Interviewer: The target is an ASCH domain-containing protein from Actinomycetes: MTERRINIRKPYFDLIKNGVKTVEVRVGYPGMRKIAAGQVLVFRSGDESCRTEVVKVVEYPSFEAMADAEDIAAIGGDMGRGELLAACRDIYPPEKEALGVLAIHLRRPTT

The starting binder is a nanobody: EVQLVESGGGLVQPGRSLTLSCAASGFIFRAGFMGWYRQAPGKQRELVAAIRGKYISYADSVKGRFTISRDNAKNSIYLQMNSLRPEDTALYYCARFPMHSDSEGGLYWGQGTQVTVSS

The predicted pose of the binder on its target:
């Protein structure tokens, strides 16, 4: 089981660290498609890190399909559907969305 | 077109307070975090604070001294800066935060407002 380091901006890092965010959203770049259940992901923000384990990865054809199927609170906390879609589209233009939308389900390892 | 306009900077003595304001216009961003970066001369831009709804993040260097708030009706955020120190001297930028650093989404920020803490 390999560790993989992922940079994330501090406000979203804090949501993972605090247990609010348990689903990370990415698009289907080849590197992201290597992420699988059982893998350890180490999220990093500056000098801080947070160790997580991948529970499963679910692929969707669009951000809308993901938003309809996933618990939005697990992605962004107190976030509405419209806010989630805008946040995703703010990062990923339609041609990147077309690569596939990956919902990476995470858990914090037990102490 | 999105515009972020910072205001409230100035010259203050150590230990004093300032409130920064940021008004968004042209588009309302409630989709992600908004907040403040700062950049001191010769240094890299660093996060100060970010807010989205009830979720707030602070840099360790400002915790307990700075308070971020958001008024969605005015599409504005504020930074209350108390107990100011000379090391807080910087150009402060209002910004919108994408979810992660490898995104193609835009980071928007304004022209900044200068805060100078000096005796």
């Amino acid at each position: 089981m390999t560790e993989r380091r992922i940079n994330i901006r501090k406000p979203y890092f804090d949501l993972i660290k605090n247990g609010v965010k348990t689903v990370e959203v990415r698009v289907g770049y080849p590197g992201m498609r290597k992420i699988a259940a059982g893998q350890v992901l180490v999220f990093r923000s500056g000098d801080e890190s947070c160790r997580t384990e991948v529970v499963k990865v679910v692929e969707y054809p669009s951000f809308e399909a993901m938003a309809d199927a996933e618990d939005i609170a697990a992605i962004g906390g107190d976030m509405g559907r419209g806010e989630l879609l805008a946040a995703c589209r703010d990062i990923y233009p339609p041609e990147k969305e077309a690569l596939g939308v990956l919902a990476i389900h995470l858990r914090r390892p037990t102490t | 077109e999105v515009q972020l306009v910072e205001s409230g900077g100035g010259l203050v003595q150590p230990g004093r307070s300032l409130t920064l304001s940021c008004a968004a216009s042209g588009f309302i961003f409630r989709a992600g975090f908004m907040g403040w970066y700062r950049q001191a001369p010769g240094k890299q831009r660093e996060l100060v604070a970010a807010i989205r709804g009830k979720y707030i993040s602070y840099a360790d260097s400002v915790k307990g001294r700075f308070t971020i708030s958001r008024d969605n009706a005015k599409n504005s955020i504020y930074l209350q800066m108390n107990s100011l120190r000379p090391e807080d001297t910087a150009l402060y930028y209002c910004a919108r935060f994408p979810m992660h650093s490898d995104s193609e989404g835009g980071l928007y920020w304004g022209q900044g407002t200068q805060v100078t803490v000096s005796s």

Where do they meet?

Designer: All structures and binding outcomes here are computed predictions, not measurements. Numbering runs sequentially along each chain, without an antibody scheme. The binder's CDR1 and CDR2 loops cover target P11 to L15, and CDR2 also reaches target G76 to M79. CDR3 lies against target R9, Y12, R26 and the stretch around D90 and I91.

Interviewer: What happens with R to S at binder position 96 and H to S at 100?

Designer: Predicted binding is weaker. In CDR3, R96 forms a salt bridge with target D90, while H100 rests against target I8, R26, I91 and Y92. Serine is probably too short for the bridge and lacks the charge, but the variant's placement is uncertain.

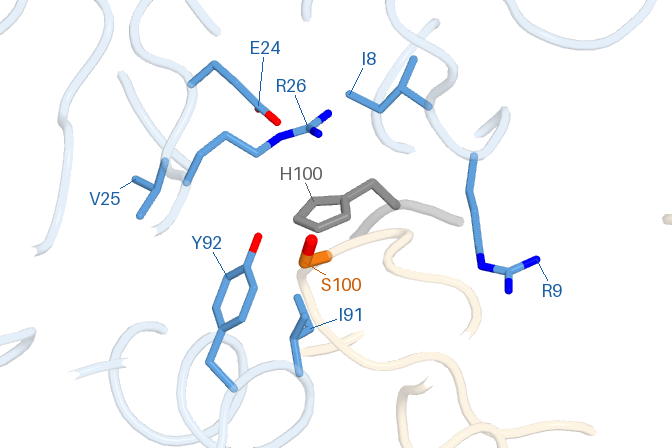
H to S at 100 is overlaid on the earlier pose, with the old side chain gray, the new orange, and target residues including R26 and Y92 blue. The close-ups each come from a single predicted structure, whose polar contacts are dashed; the text counts only contacts that most of the models share.

Interviewer: And S to A at 57, with G to R at 105?

Designer: The predicted effect is negative. Alanine cannot keep S57's hydrogen bond to target D14, and arginine adds bulk where glycine grazes target D90 and I91. Without a reliable structure, either could be responsible.

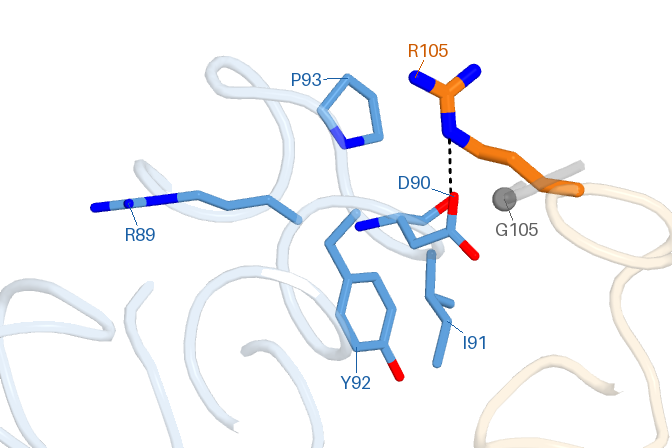
G to R at 105 appears beside target D90 and I91.

Interviewer: What about S to D at both 57 and 103?

Designer: Predicted binding is far weaker. The serines contact target D14 and I91, respectively. The new contacts are unresolved, but aspartate could repel the acidic D14 and sit poorly against the nonpolar I91.

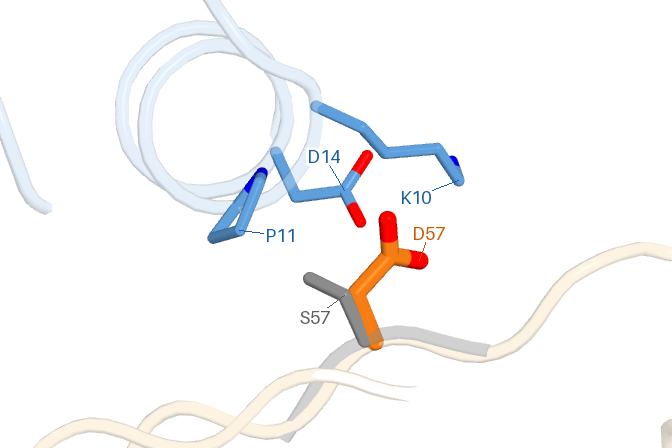
S to D at 57 is overlaid on the earlier pose near target K10, P11 and D14.

Interviewer: How do A to S at 31 and F to W at 97 fare?

Designer: This is expected to be a much weaker binder. A31, in CDR1, skims the target helix around E83, and F97 brushes target R9 and Y12. Such light contacts don't explain the loss, and no dependable new structure emerges.

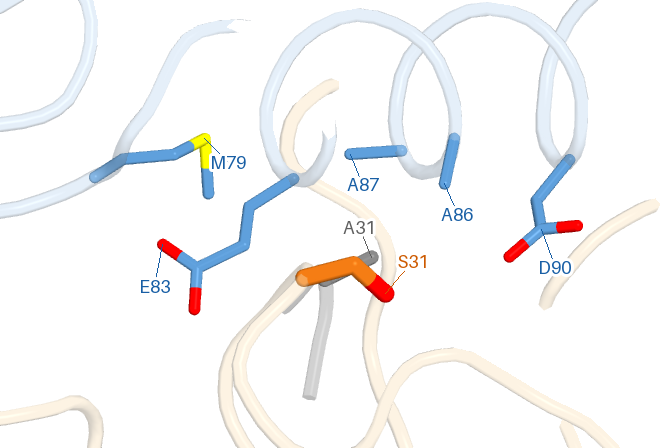
A to S at 31 is shown with target E83, A86 and A87.

Interviewer: Suppose the swaps are R to N at 96 and S to R at 103?

Designer: That variant is inferior by the score. Its geometry is uncertain, but neutral asparagine cannot keep the salt bridge to target D90, and arginine may crowd target I91 where serine fits.

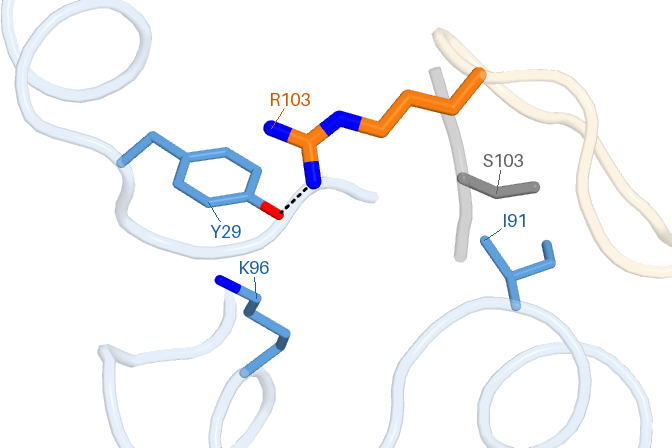
S to R at 103 appears with target Y29, I91 and K96.

Interviewer: What of R to Y at 52 and Y to F at 108?

Designer: Binding is predicted to weaken. Binder R52 hydrogen-bonds to the backbone of target G76 and D78, which a rigid tyrosine may not manage. Y108 only brushes target D90. The variant has no trustworthy placement.

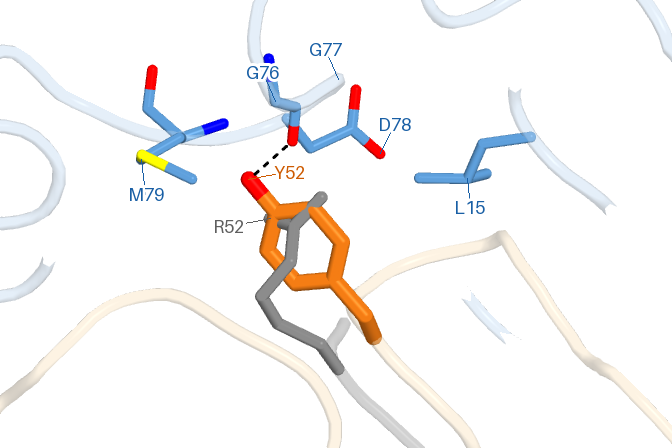
R to Y at 52 is shown beside target G76 to M79.

Interviewer: And H to G at 100, with E to D at 104?

Designer: Predicted binding is about the same. Glycine gives up histidine's packing, and binder D102 loses its salt bridge to target R26. D104 keeps the bridge to target K96 and adds a hydrogen bond and packing with target Y29, perhaps compensating.

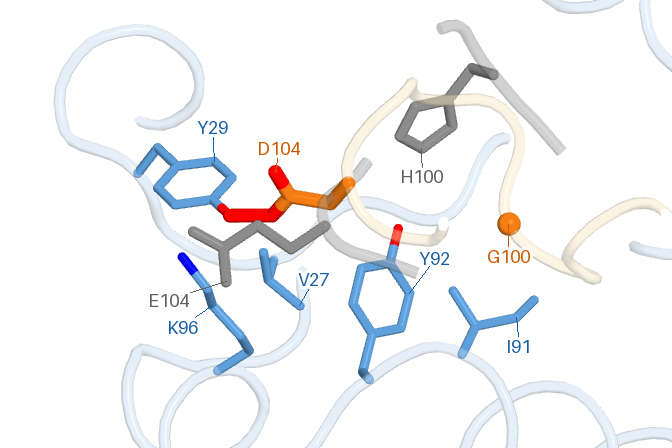
H to G at 100 and E to D at 104 appear near target Y29 and K96, with the old binder overlaid on the new pose.

Interviewer: What follows from Y to L at 58 and D to N at 102?

Designer: The predicted effect is roughly neutral. Either residue at 58 scarcely reaches target K10. N102 trades the salt bridge with target R26 for packing there and a hydrogen bond to target Y92, so that bridge seems dispensable.

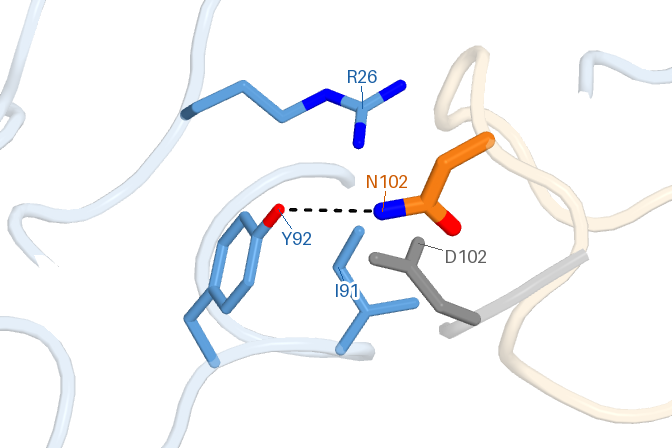
D to N at 102 appears near target R26 and Y92, with the old binder overlaid on the new pose.

Interviewer: How about G to E at 105 and G to K at 106?

Designer: The two designs are about level by the score. E105 gains a backbone hydrogen bond with target R9, while position 106 still makes no lasting contact. The starting nanobody remains the best design so far.

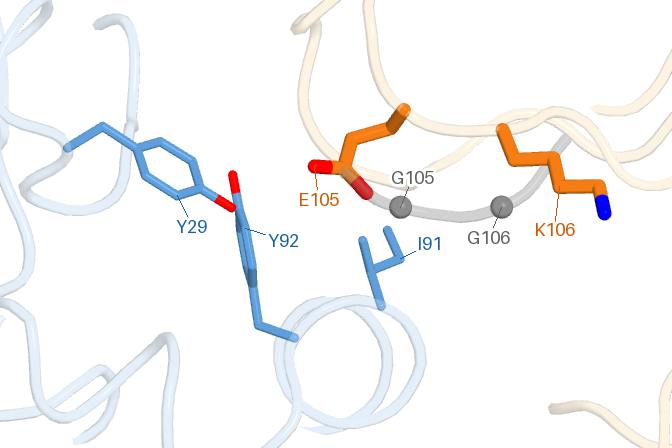
G to E at 105 and G to K at 106 appear with target Y29, I91 and Y92, with the old binder overlaid on the new pose.

Interviewer: What do A to Q at 31 and M to Q at 99 do?

Designer: The predicted effect is strongly negative. Binder M99 nestles against target Y12, C88 and I91, a largely hydrophobic patch that probably suits polar glutamine poorly. Q31 might also crowd the target helix, though the new arrangement is unclear.

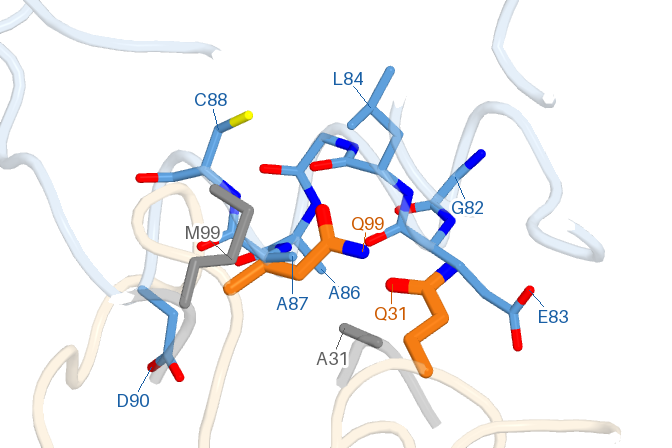
M to Q at 99 and A to Q at 31 are overlaid on the earlier pose near target E83 to C88.

Interviewer: And R to Y at 52, now with G to Y at 106?

Designer: A weaker binder is expected. No reliable structure results, but G106 has no stable contact to lose. Both steps with Y52 fall behind, which suggests tyrosine is a poor match for the target loop around G76.

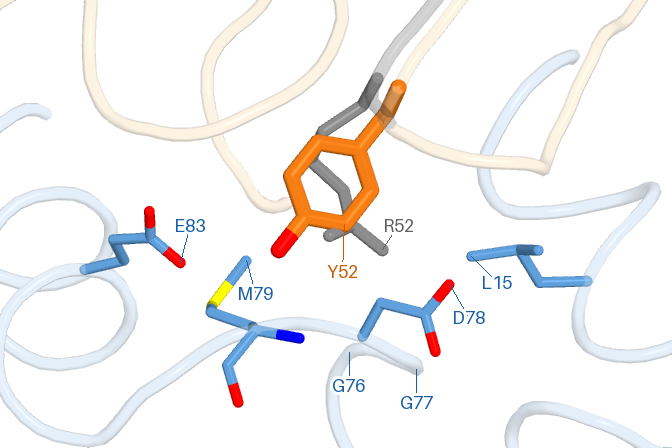
R to Y at 52 is drawn with target G76, D78 and M79.

Interviewer: What about A to R at 31 and S to F at 57?

Designer: It is far inferior by the score. Two small residues become bulky, and the hydroxyl that bonds to target D14 disappears. Crowding is plausible, though the variant cannot be placed with confidence.

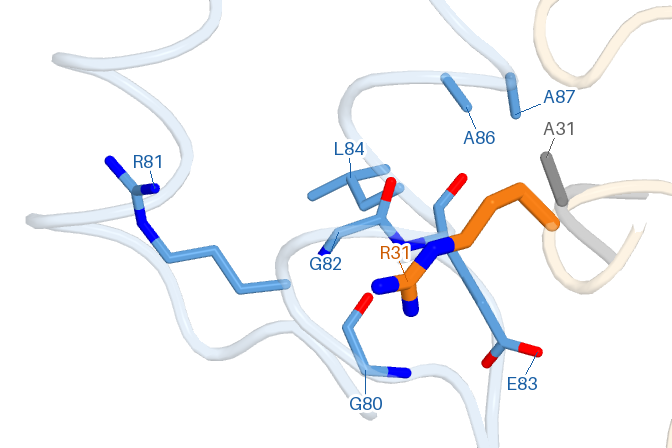
A to R at 31 is overlaid on the earlier pose near target E83, A86 and A87.

Interviewer: How does Y to S at 55 fare with E to Y at 104?

Designer: Predicted binding weakens. Binder Y55 lies across target L15, V20, G77 and D78, and E104 pairs with target K96. The new contacts are unknown, but serine lacks the broad ring and tyrosine lacks the charge.

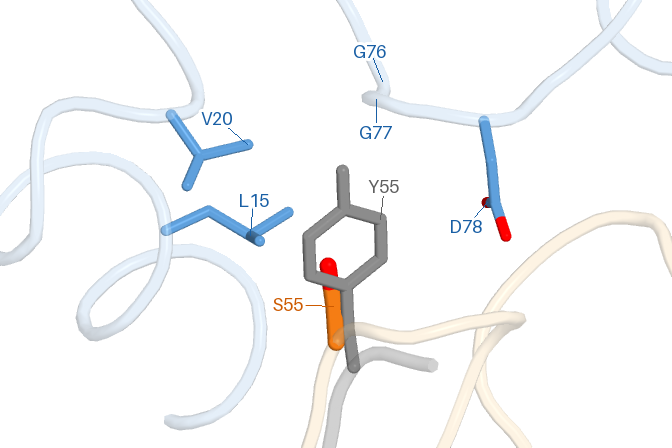
Y to S at 55 appears with target L15, V20 and D78.

Interviewer: And P to Y at 98, with G to K at 105?

Designer: Binding is predicted to be much weaker. Binder P98 sits against target R9 and I91, with G105 also near I91. An aromatic ring or a long lysine may fit badly there, but no settled structure shows which.

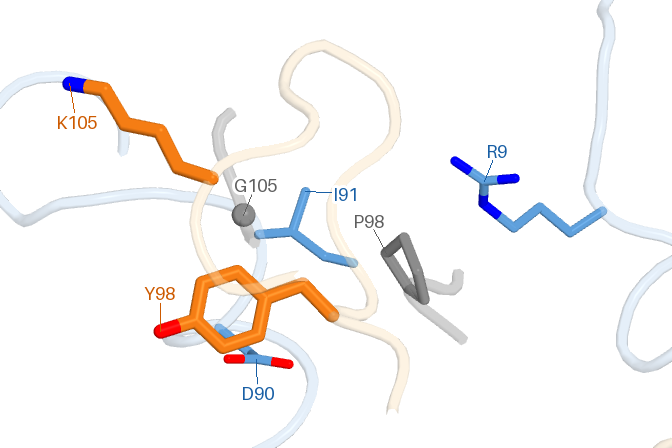
P to Y at 98 and G to K at 105 are overlaid on the earlier pose near target R9, D90 and I91.

Interviewer: What comes of R to L at 52 and P to R at 98?

Designer: Predicted binding is stronger, making this the best design so far. R98 forms a salt bridge with target D90 and hydrogen-bonds to its backbone, while binder R30 gains a bridge to target E83. L52 still touches target M79 but loses arginine's hydrogen bonds. The new charge pairs plausibly outweigh that loss, though neither swap is tested alone.

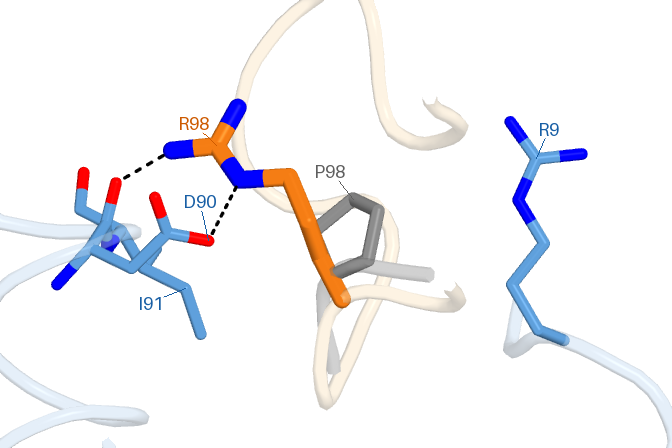
P to R at 98 is shown with target R9, D90 and I91.

Interviewer: From that design, what about G to F at 32 and G to S at 53?

Designer: The predicted effect is positive, and both swaps carry forward. The glycines hardly engage the target. F32 now rests on target A87 and D90, and S53 hydrogen-bonds to target D78. Both may fill unused space, although binder R30 loses its salt bridge.

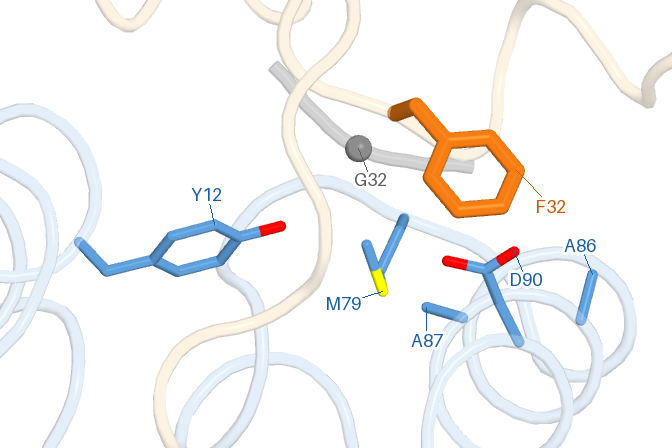
G to F at 32 appears beside target A87 and D90.

Interviewer: Then L to R at 52, with H to G at 100?

Designer: This is far superior by the score and becomes the best design so far. L52 by now only grazes the target, whereas arginine restores the backbone hydrogen bonds to target G76 and D78. G100 gives up histidine's contacts with target V25, R26 and I91, perhaps letting CDR3 resettle: M99 shifts from target I91 to L84. Binder R30 also regains its bridge. Either swap, or both, could account for the gain.

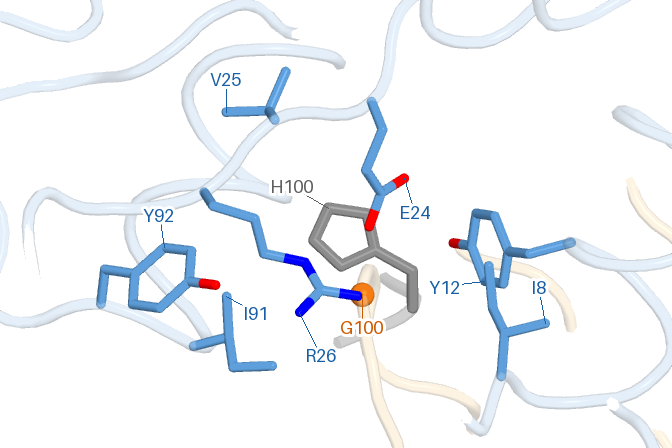
H to G at 100 is shown with target V25, R26 and I91.

Interviewer: And Y to T at 55, with S to D at 57?

Designer: A far weaker binder is expected, so neither swap stays. Threonine probably cannot cover target L15 and V20 as tyrosine does, and aspartate may repel target D14 where serine bonds to it. The variant's placement is unresolved.

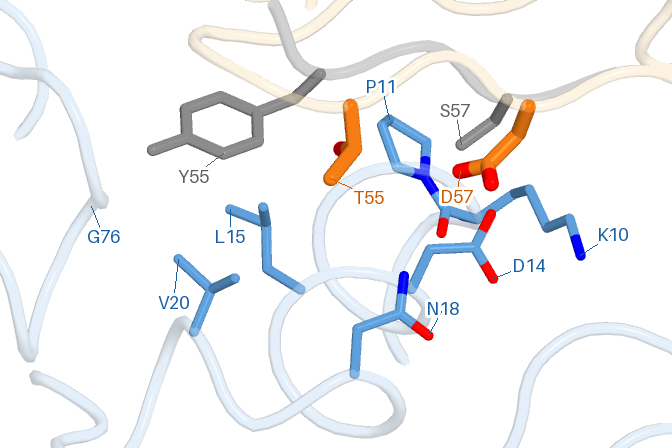
Y to T at 55 and S to D at 57 are overlaid on the earlier pose near target D14, L15 and V20.

Interviewer: Which design is best overall?

Designer: The one that differs from the start by F32, S53, R98 and G100, with far stronger predicted binding: EVQLVESGGGLVQPGRSLTLSCAASGFIFRAFFMGWYRQAPGKQRELVAAIRSKYISYADSVKGRFTISRDNAKNSIYLQMNSLRPEDTALYYCARFRMGSDSEGGLYWGQGTQVTVSS

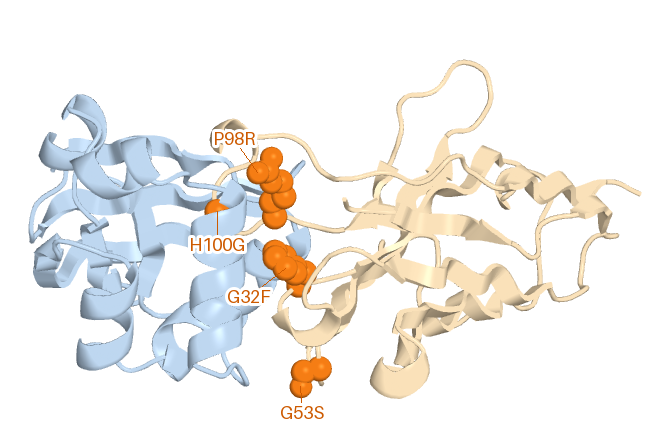
The whole complex shows the target in pale blue and the binder in pale orange, with side chains that differ from the start as orange spheres.

Interviewer: So what does this target want from a binder?

Designer: The predictions favor arginines facing its acids: binder R96 and R98 at target D90, and R30 at target E83. Along the target's G76 to D78 loop, they favor hydrogen bonds from R52, S53 and Y55. Aromatic F32, F33 and Y55 and hydrophobic M99 cover the helices, and the small hydroxyl of S57 meets target D14. Position 100 can do without a side chain.

They disfavor tyrosine at 52, small polar residues at 55 and losing the charge at 96, as well as the replacements tried for A31, S57 and M99. Every swap comes paired with another, so these preferences for single positions remain inferences.